# Antibody Fv design against a tetratricopeptide repeat-containing protein from Myroides marinus

Target: MSIECIRHIENSCEIKQRLALEQESQNNYTVAINYYLEALGRIELLCSSYNAYIELGPSLYIQYIETSLKLAKLYKKEDHYDKYHAVIHKIKSFIINLKSTLNNNKTILNQLNSITEKIN

Starting Fv, numbered sequentially along each chain: VH: QVQLQESGPGLVAPSQSLSITCTVSGFSLSKRSVNWVRQPPGKGLEWLGMILSSGRTFYNSALKSRLSISKDNSKSQVFLKMNSLHTDDTARYYCARGLGTRGMYWGQGTTLTVSS VL: DIVLTQSPASLSASVGETVTITCRASGNIDDELAWYQQKQGKSPQLLVYYADSLADGVPSRFSGSGSGTQYSLKINSLQPEDFGSYYCQHSYSYPWTFGGGTKLEIK

Structure prediction before any mutation:
Amino acid sequence: MSIECIRHIENSCEIKQRLALEQESQNNYTVAINYYLEALGRIELLCSSYNAYIELGPSLYIQYIETSLKLAKLYKKEDHYDKYHAVIHKIKSFIINLKSTLNNNKTILNQLNSITEKIN
Amino acid sequence: QVQLQESGPGLVAPSQSLSITCTVSGFSLSKRSVNWVRQPPGKGLEWLGMILSSGRTFYNSALKSRLSISKDNSKSQVFLKMNSLHTDDTARYYCARGLGTRGMYWGQGTTLTVSS
Amino acid sequence: DIVLTQSPASLSASVGETVTITCRASGNIDDELAWYQQKQGKSPQLLVYYADSLADGVPSRFSGSGSGTQYSLKINSLQPEDFGSYYCQHSYSYPWTFGGGTKLEIK
Repeated sequence: MSIECIRHIENSCEIKQRLALEQESQNNYTVAINYYLEALGRIELLCSSYNAYIELGPSLYIQYIETSLKLAKLYKKEDHYDKYHAVIHKIKSFIINLKSTLNNNKTILNQLNSITEKIN
Repeated sequence: QVQLQESGPGLVAPSQSLSITCTVSGFSLSKRSVNWVRQPPGKGLEWLGMILSSGRTFYNSALKSRLSISKDNSKSQVFLKMNSLHTDDTARYYCARGLGTRGMYWGQGTTLTVSS
Repeated sequence: DIVLTQSPASLSASVGETVTITCRASGNIDDELAWYQQKQGKSPQLLVYYADSLADGVPSRFSGSGSGTQYSLKINSLQPEDFGSYYCQHSYSYPWTFGGGTKLEIK
């Protein structure tokens, strides 16, 4: 993945997150959910690339978790509890894997521990 | 347009089982959760449990061993079953449409008296 | 289980007065708190959700506030139709629970 491709995907993700927040502020939760799903698709694409990790750093994983939590909160607000529980389970599994993989990065581990305490 | 109507036996003897039916209209059970809540005479509200659109259930911790919630989406019906009734189970029983974090929209309730 | 403690349990007030009812949670509920009004012999009706959002059709003299573990319902300029019982309820974690209720009586 080229640096220019990485920046394009990152910019597209920021646009989708901004659109999601805009729709959320207008109580248009169904549309906001769709924009968060689009943003997460872009973040997942970046997370699958070693070059993107090198360029953007481990904060990319925190962004994935935080955007997923925003999505989960909207599912709960809309009585979509099954989808809410699925997203929470997925985030918890991702955090466990990251703690195993990034066990030498204390800054990220501290952020992951803080997030884990807030989920429950 | 949204309506929930509870129907049950009215009077039941101790140690028997309760079965209450919630018939809904104006929304789909495949898209919304339904909660059960009871209120003993002159007392407060007690959440009994809920059934999600998928059919997954959650229950009040203290009553979990005696409660069962189920539904039939095609009949627009939700069922509450409670075993081993006590006189303390005398209450008005409500079903309520879940609105997520916006709370619940309630039926009118049905009264159950547990007495010998 | 998160316990919701309402205060006061009962309250006497006159038409035109302003009253405040409180709801304290035994743990953080992250604003996932609703207020219900129940008039004698009737089903509960939603007043406030997500701590401070007014339900459709509820008069603006009702307002909710609070965060974390401390929440309040305020009723400005009481009307005759406001007398009844009030309950807080959280949806933060299972099981969901109600406060013990507040009975608001005339005079």

All structures and binding effects described here come from computational prediction rather than measurement.

## Light-chain W96F

W96, in CDR-L3, rests against target Y81. The W96F variant is predicted to outperform the starting design and becomes the current lead. Phenylalanine keeps the Y81 contact, and light-chain D30 gains a salt bridge to target K73. The smaller ring may let the loops settle more comfortably while preserving aromatic packing.

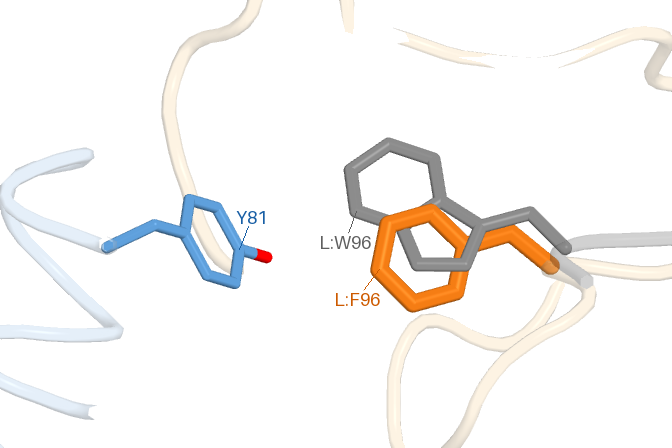
Light-chain W96F beside target Y81, with the old side chain in gray, the new one in orange and the target in blue. Throughout, dashed lines are the polar contacts of just the one model drawn; the description keeps to bonds found in a majority of the models.

## Light-chain S53N

S53, in CDR-L2, has no persistent contact with the target. Modeling places S53N level with the current lead, which stays unchanged. Asparagine finds no steady partner either, so this polar swap probably matters little.

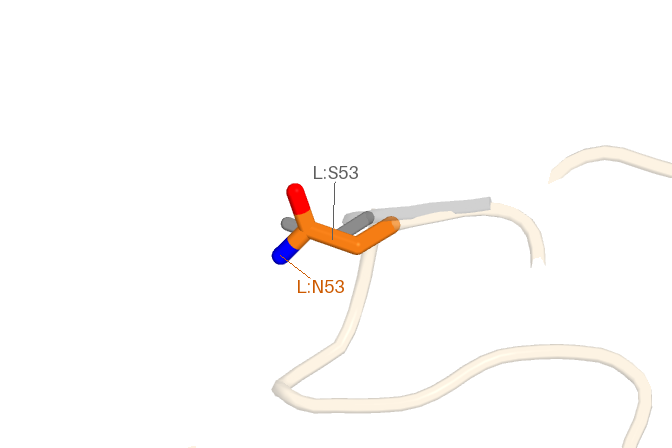
Light-chain S53N, with no target residue close enough to draw.

## Light-chain Y94K

Y94, in CDR-L3, both lies against target H85 and hydrogen bonds to it. Against the current lead, Y94K is predicted to bind more weakly and is dropped. Lysine keeps a hydrogen bond but loses the packing, and heavy-chain F58 also loses contact with H85. A flexible chain seems a poor substitute for a flat ring here.

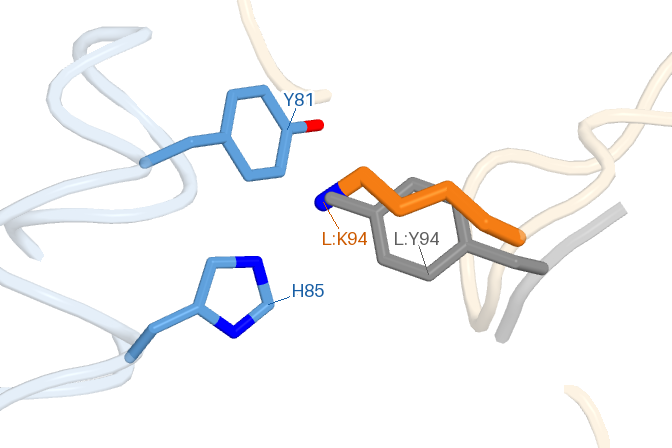
Light-chain Y94K near target Y81 and H85.

## Light-chain Y94F

This mutation removes only the hydroxyl from the same H85-binding tyrosine. Y94F is a weaker predicted binder than the current lead, so tyrosine stays. Phenylalanine touches target Y81 and H85 but cannot form the hydrogen bond. Heavy-chain R32 also loses contact with target D79, and heavy-chain L52 and S53 with target D82. Taken with Y94K, this suggests that the position needs both a ring and a polar tip.

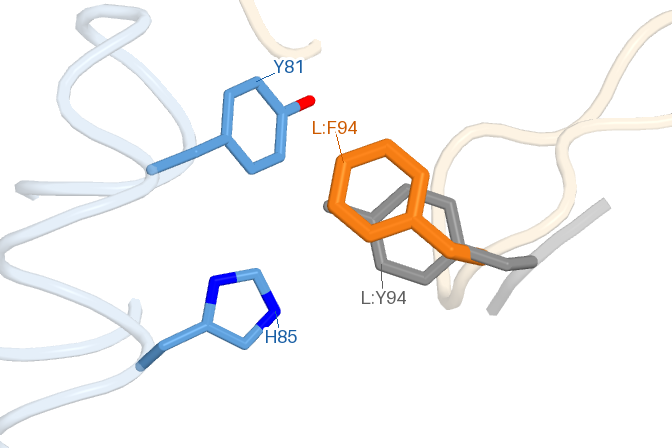
Light-chain Y94F near target Y81 and H85.

## Heavy-chain R32W with light-chain S91Y/Y94F

In the current lead, heavy-chain R32 (CDR-H1) touches target D79 and hydrogen bonds to the backbone of target E78. In CDR-L3, S91 makes a backbone hydrogen bond with target K76, while Y94 holds target H85. The predicted binding call is a large loss, and the design is discarded. No reliable binding arrangement emerges, so new contacts cannot be read. Y94F is unfavorable alone and the other bulky rings may add crowding, but their shares are unknown.

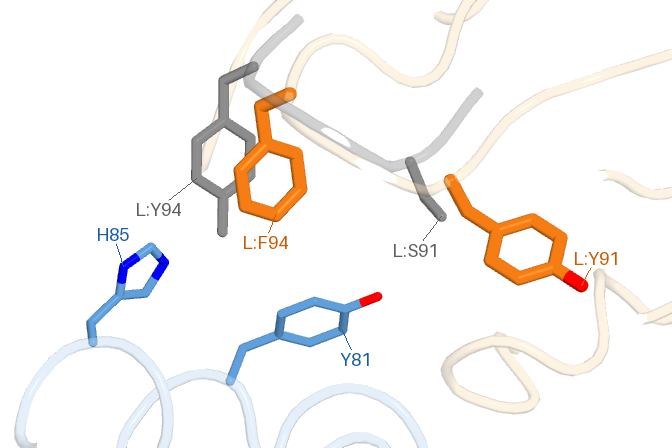
Light-chain S91Y/Y94F, with target Y81 and H85.

## Heavy-chain S53P/G98L/G100S

S53, in CDR-H2, hydrogen bonds to target D82. In CDR-H3, G98 grazes target D79, and G100 makes a backbone hydrogen bond with it. When S53P/G98L/G100S is modeled, the complex is destabilized, and the current lead stands.

P53 only brushes D82, L98 has no steady partner, and S100 grazes target K77. Heavy-chain T101 gains contacts with target Y29 and E78, but heavy-chain S33 loses its backbone bond to D79. Weaker hydrogen bonding to the aspartates is a plausible cause, though no single mutation can be blamed.

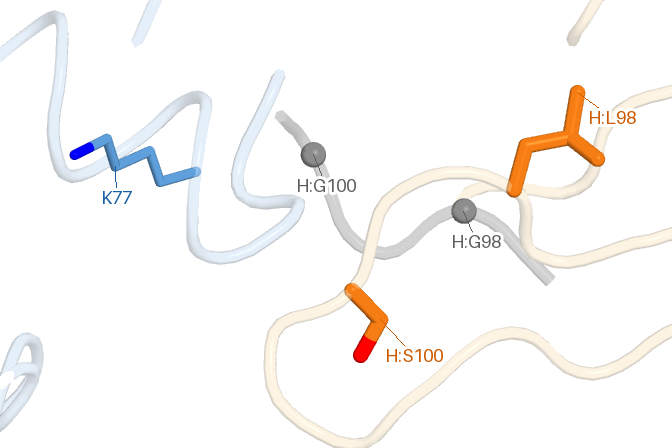
Heavy-chain G98L/G100S near target K77, with the old binder laid onto the new pose.

## Heavy-chain K31N

K31, in CDR-H1, makes only glancing contact with target D79. The variant's predicted binding parallels the current lead's, and K31N is not kept. Asparagine is just as peripheral, suggesting that the lysine's charge contributes little.

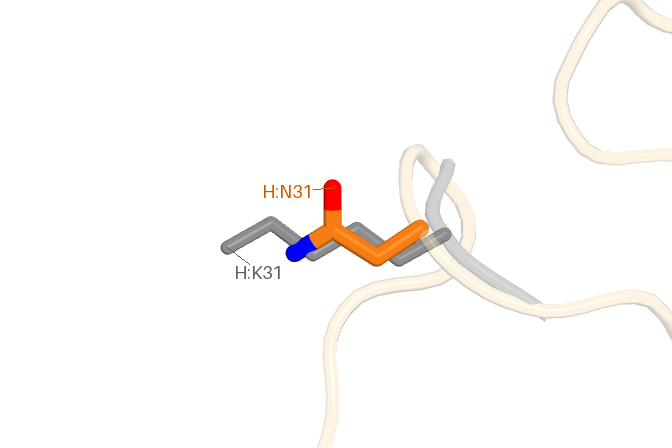
Heavy-chain K31N, with no target residue near enough to show.

## Heavy-chain S33T/S53T with light-chain S93N

Heavy-chain S33 (CDR-H1) hydrogen bonds to target D79 through both backbone and side chain, and heavy-chain S53 bonds to target D82. Light-chain S93 (CDR-L3) has no steady partner. Modeling places the combination above the current lead, and all three mutations carry forward.

T33 keeps the serine's bonds and adds packing against target D79 and Y81. T53 keeps its bond to D82 and adds one through its backbone. N93 makes no lasting contact, and heavy-chain R32 loses its bond to the backbone of target E78. Threonine plausibly helps by retaining a hydroxyl for the carboxylates while filling more space, but none of these mutations is tested alone.

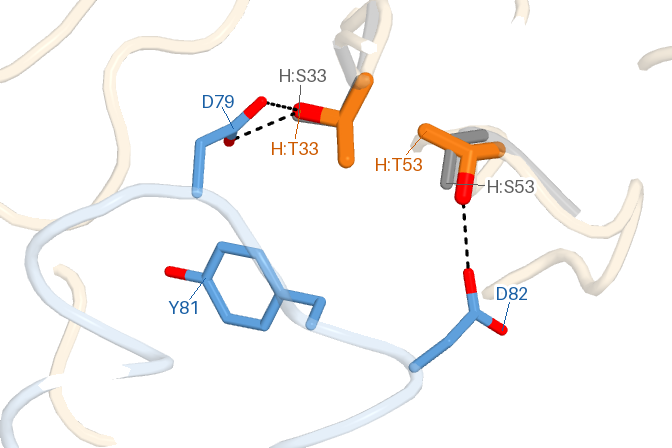
Heavy-chain S33T/S53T with target D79, Y81 and D82.

## Heavy-chain R102K

R102, in CDR-H3, forms a salt bridge with target E78. R102K and the current lead are predicted to bind about equally, so arginine stays. The shorter lysine only skims E78, which suggests that the bridge adds little or that a nearby positive charge suffices.

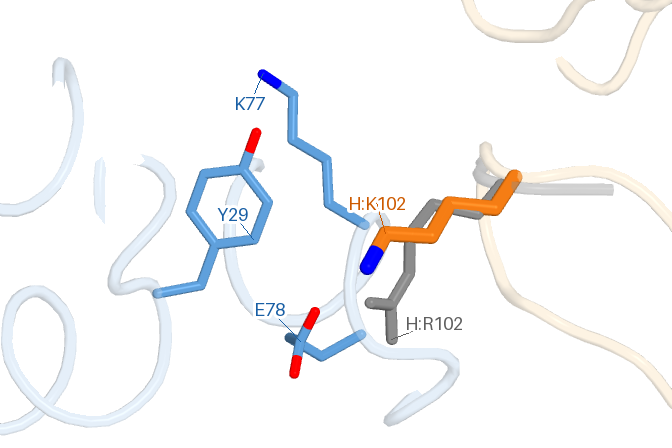
Heavy-chain R102K near target Y29, K77 and E78.

## Heavy-chain L52I

L52, in CDR-H2, sits against target Y81 and D82. L52I is essentially no different from the current lead in predicted binding and is not adopted. Isoleucine keeps both contacts, and light-chain Y92 gains a hydrogen bond to the backbone of target K118. Either branched hydrophobic shape appears to fit.

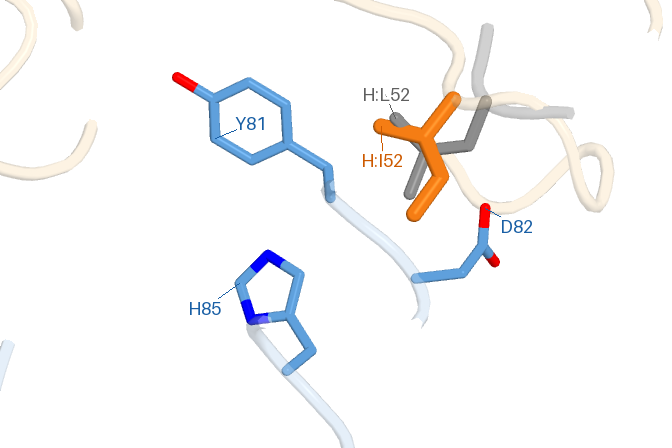
Heavy-chain L52I beside target Y81, D82 and H85.

## Heavy-chain T53Y

T53 hydrogen bonds to target D82 through its backbone and side chain. The computed call for T53Y is a large loss, and threonine stays. Tyrosine keeps the backbone bond and leans on D82, but the side-chain bond disappears. Heavy-chain T101 also loses contact with target K76, and light-chain Y50 loses its bond to target K73. Tyrosine probably holds its hydroxyl too far out, and its bulk may shift the whole interface.

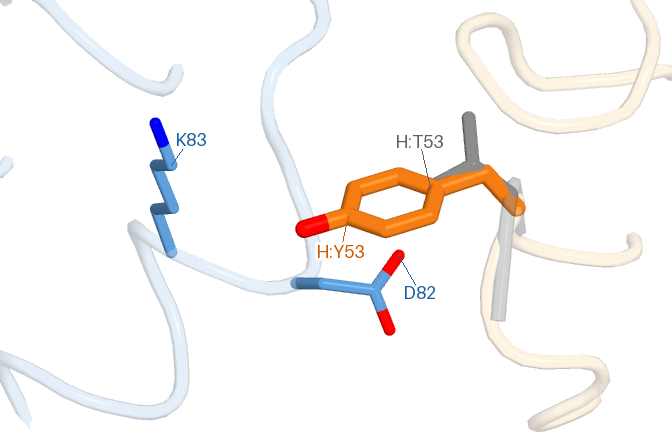
Heavy-chain T53Y near target D82 and K83.

## Light-chain D30E

D30, in CDR-L1, forms a salt bridge with target K73. When D30E is modeled, the complex's stability is essentially unaffected, and the current lead remains. Glutamate makes no steady contact, so this bridge seems dispensable and is unlikely to explain the earlier gain from W96F.

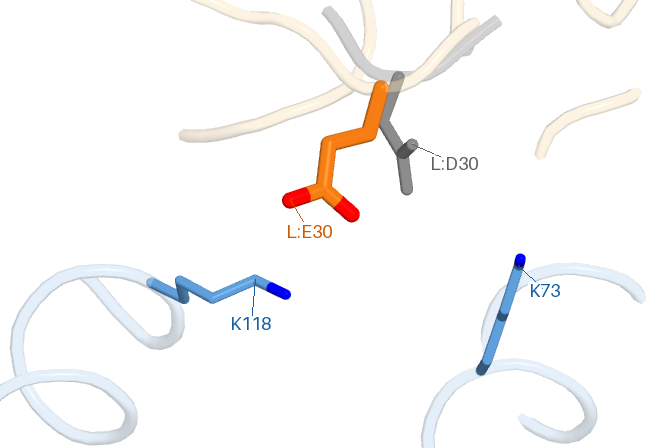
Light-chain D30E with target K73 and K118.

## Heavy-chain G100F

G100 makes a backbone hydrogen bond with target D79. G100F is predicted to underperform the current lead by a wide margin and is rejected. The ring lies against target K76 and Y81, and some contacts appear elsewhere, but the D79 bond goes. Heavy-chain T33 also loses its packing with D79, while heavy-chain T53 and S54 lose hydrogen bonds to target D82. The added bulk likely pries the heavy chain away from these aspartates.

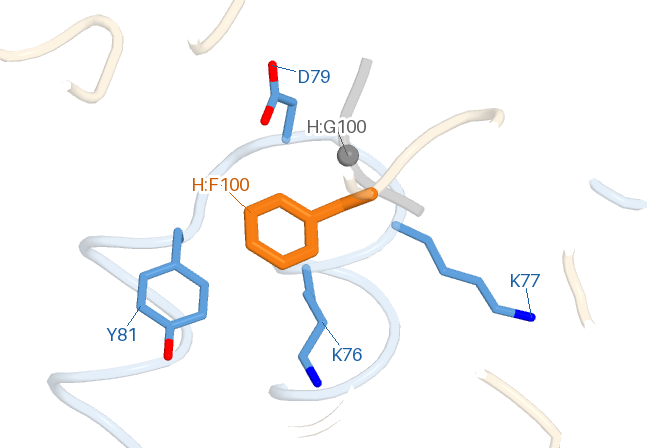
Heavy-chain G100F among target K76, K77, D79 and Y81.

## Heavy-chain M50E

M50, in CDR-H2, presses against target Y81. Modeling places M50E far below the current lead, so methionine stays. The variant yields no trustworthy bound structure, leaving its contacts unknown. Burying a carboxylate against Y81, near the already acidic target D79, would plausibly be costly.

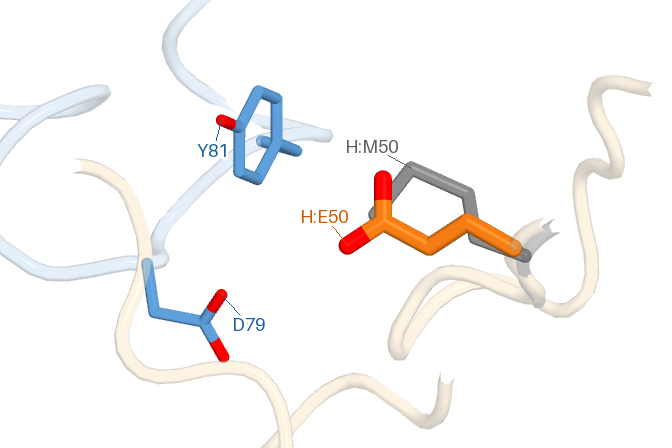
Heavy-chain M50E near target D79 and Y81, with the variant laid onto the earlier design's pose.

## Heavy-chain R32K

R32 now simply rests against target D79. Compared with the current lead, R32K is expected to bind about the same and is not kept. Lysine retains the charge but only grazes D79, so arginine's closer contact appears nonessential.

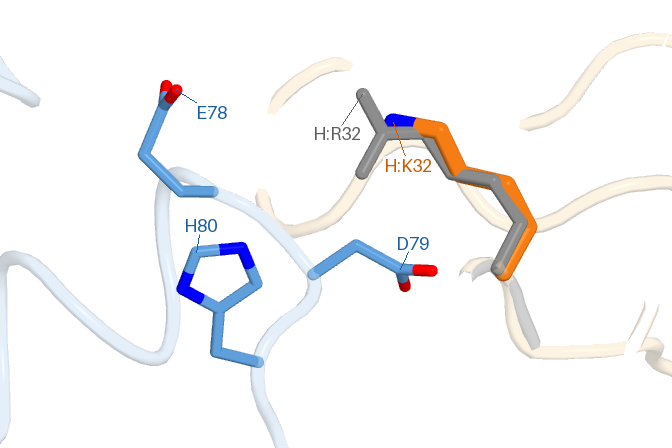
Heavy-chain R32K near target E78, D79 and H80.

## Heavy-chain M104T

M104, in CDR-H3, has no sustained contact with the target. M104T is a stronger predicted binder than the current lead and replaces it. Threonine makes no steady contact either, but heavy-chain T101 shifts from target K76 and K77 to D79, while heavy-chain G100 loses its D79 bond. Light-chain D30 and Y50 gain contacts with target K73. These exchanges do not clearly explain the gain, which may come from indirect reshaping of the loop.

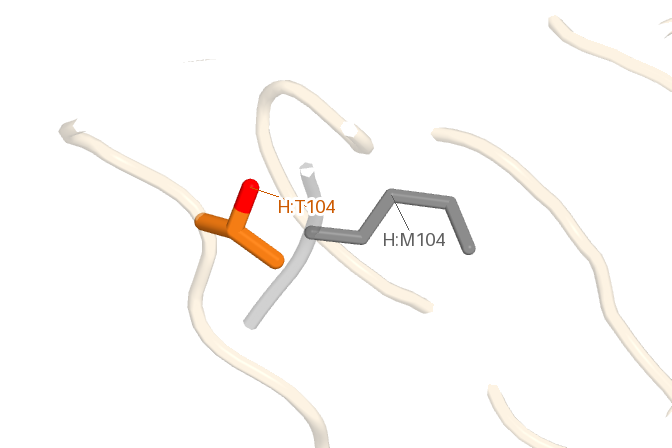
Heavy-chain M104T, with no target residue within drawing range.

## The final design

The best design carries heavy-chain S33T/S53T/M104T and light-chain S93N/W96F. It is predicted to bind far better than the starting Fv, with a confidently modeled interface.

Final Fv: VH: QVQLQESGPGLVAPSQSLSITCTVSGFSLSKRTVNWVRQPPGKGLEWLGMILTSGRTFYNSALKSRLSISKDNSKSQVFLKMNSLHTDDTARYYCARGLGTRGTYWGQGTTLTVSS VL: DIVLTQSPASLSASVGETVTITCRASGNIDDELAWYQQKQGKSPQLLVYYADSLADGVPSRFSGSGSGTQYSLKINSLQPEDFGSYYCQHSYNYPFTFGGGTKLEIK

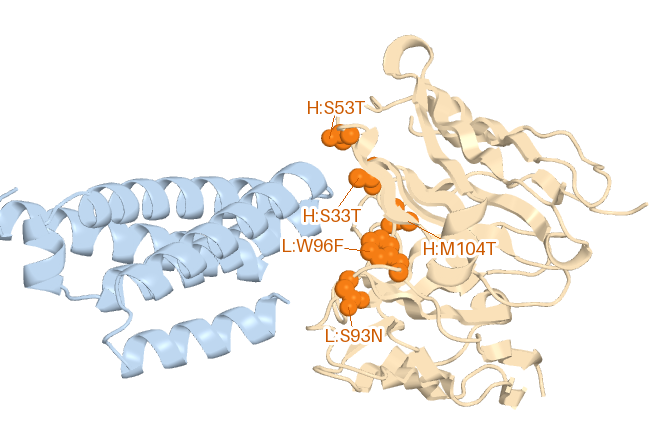
The final complex, with the target in pale blue, the binder in pale orange and the mutated side chains as orange spheres.

## What this target wants from a binder

The predictions favor small hydroxyl-bearing residues facing target D79 and D82, supplied by heavy-chain T33, T53 and S54. Target Y81 suits a hydrophobic surround: heavy-chain M50, leucine or isoleucine at heavy-chain 52, and phenylalanine over tryptophan at light-chain 96. Target H85 favors both the ring and the hydroxyl of light-chain Y94, with heavy-chain F58 alongside.

The light chain also meets the target's lysines, with E32 and the backbones of S91 and Y92 holding K76, and Y50 lying against K73 and K77. The salt bridges from light-chain D30 and heavy-chain R102 look less important, since conservative swaps lose them at no clear predicted cost. Away from direct contact, threonine is favored over methionine at heavy-chain 104.

The models argue against large aromatics at heavy-chain 53 or 100, a negative charge at heavy-chain 50, and giving up either the ring or the hydroxyl of light-chain Y94.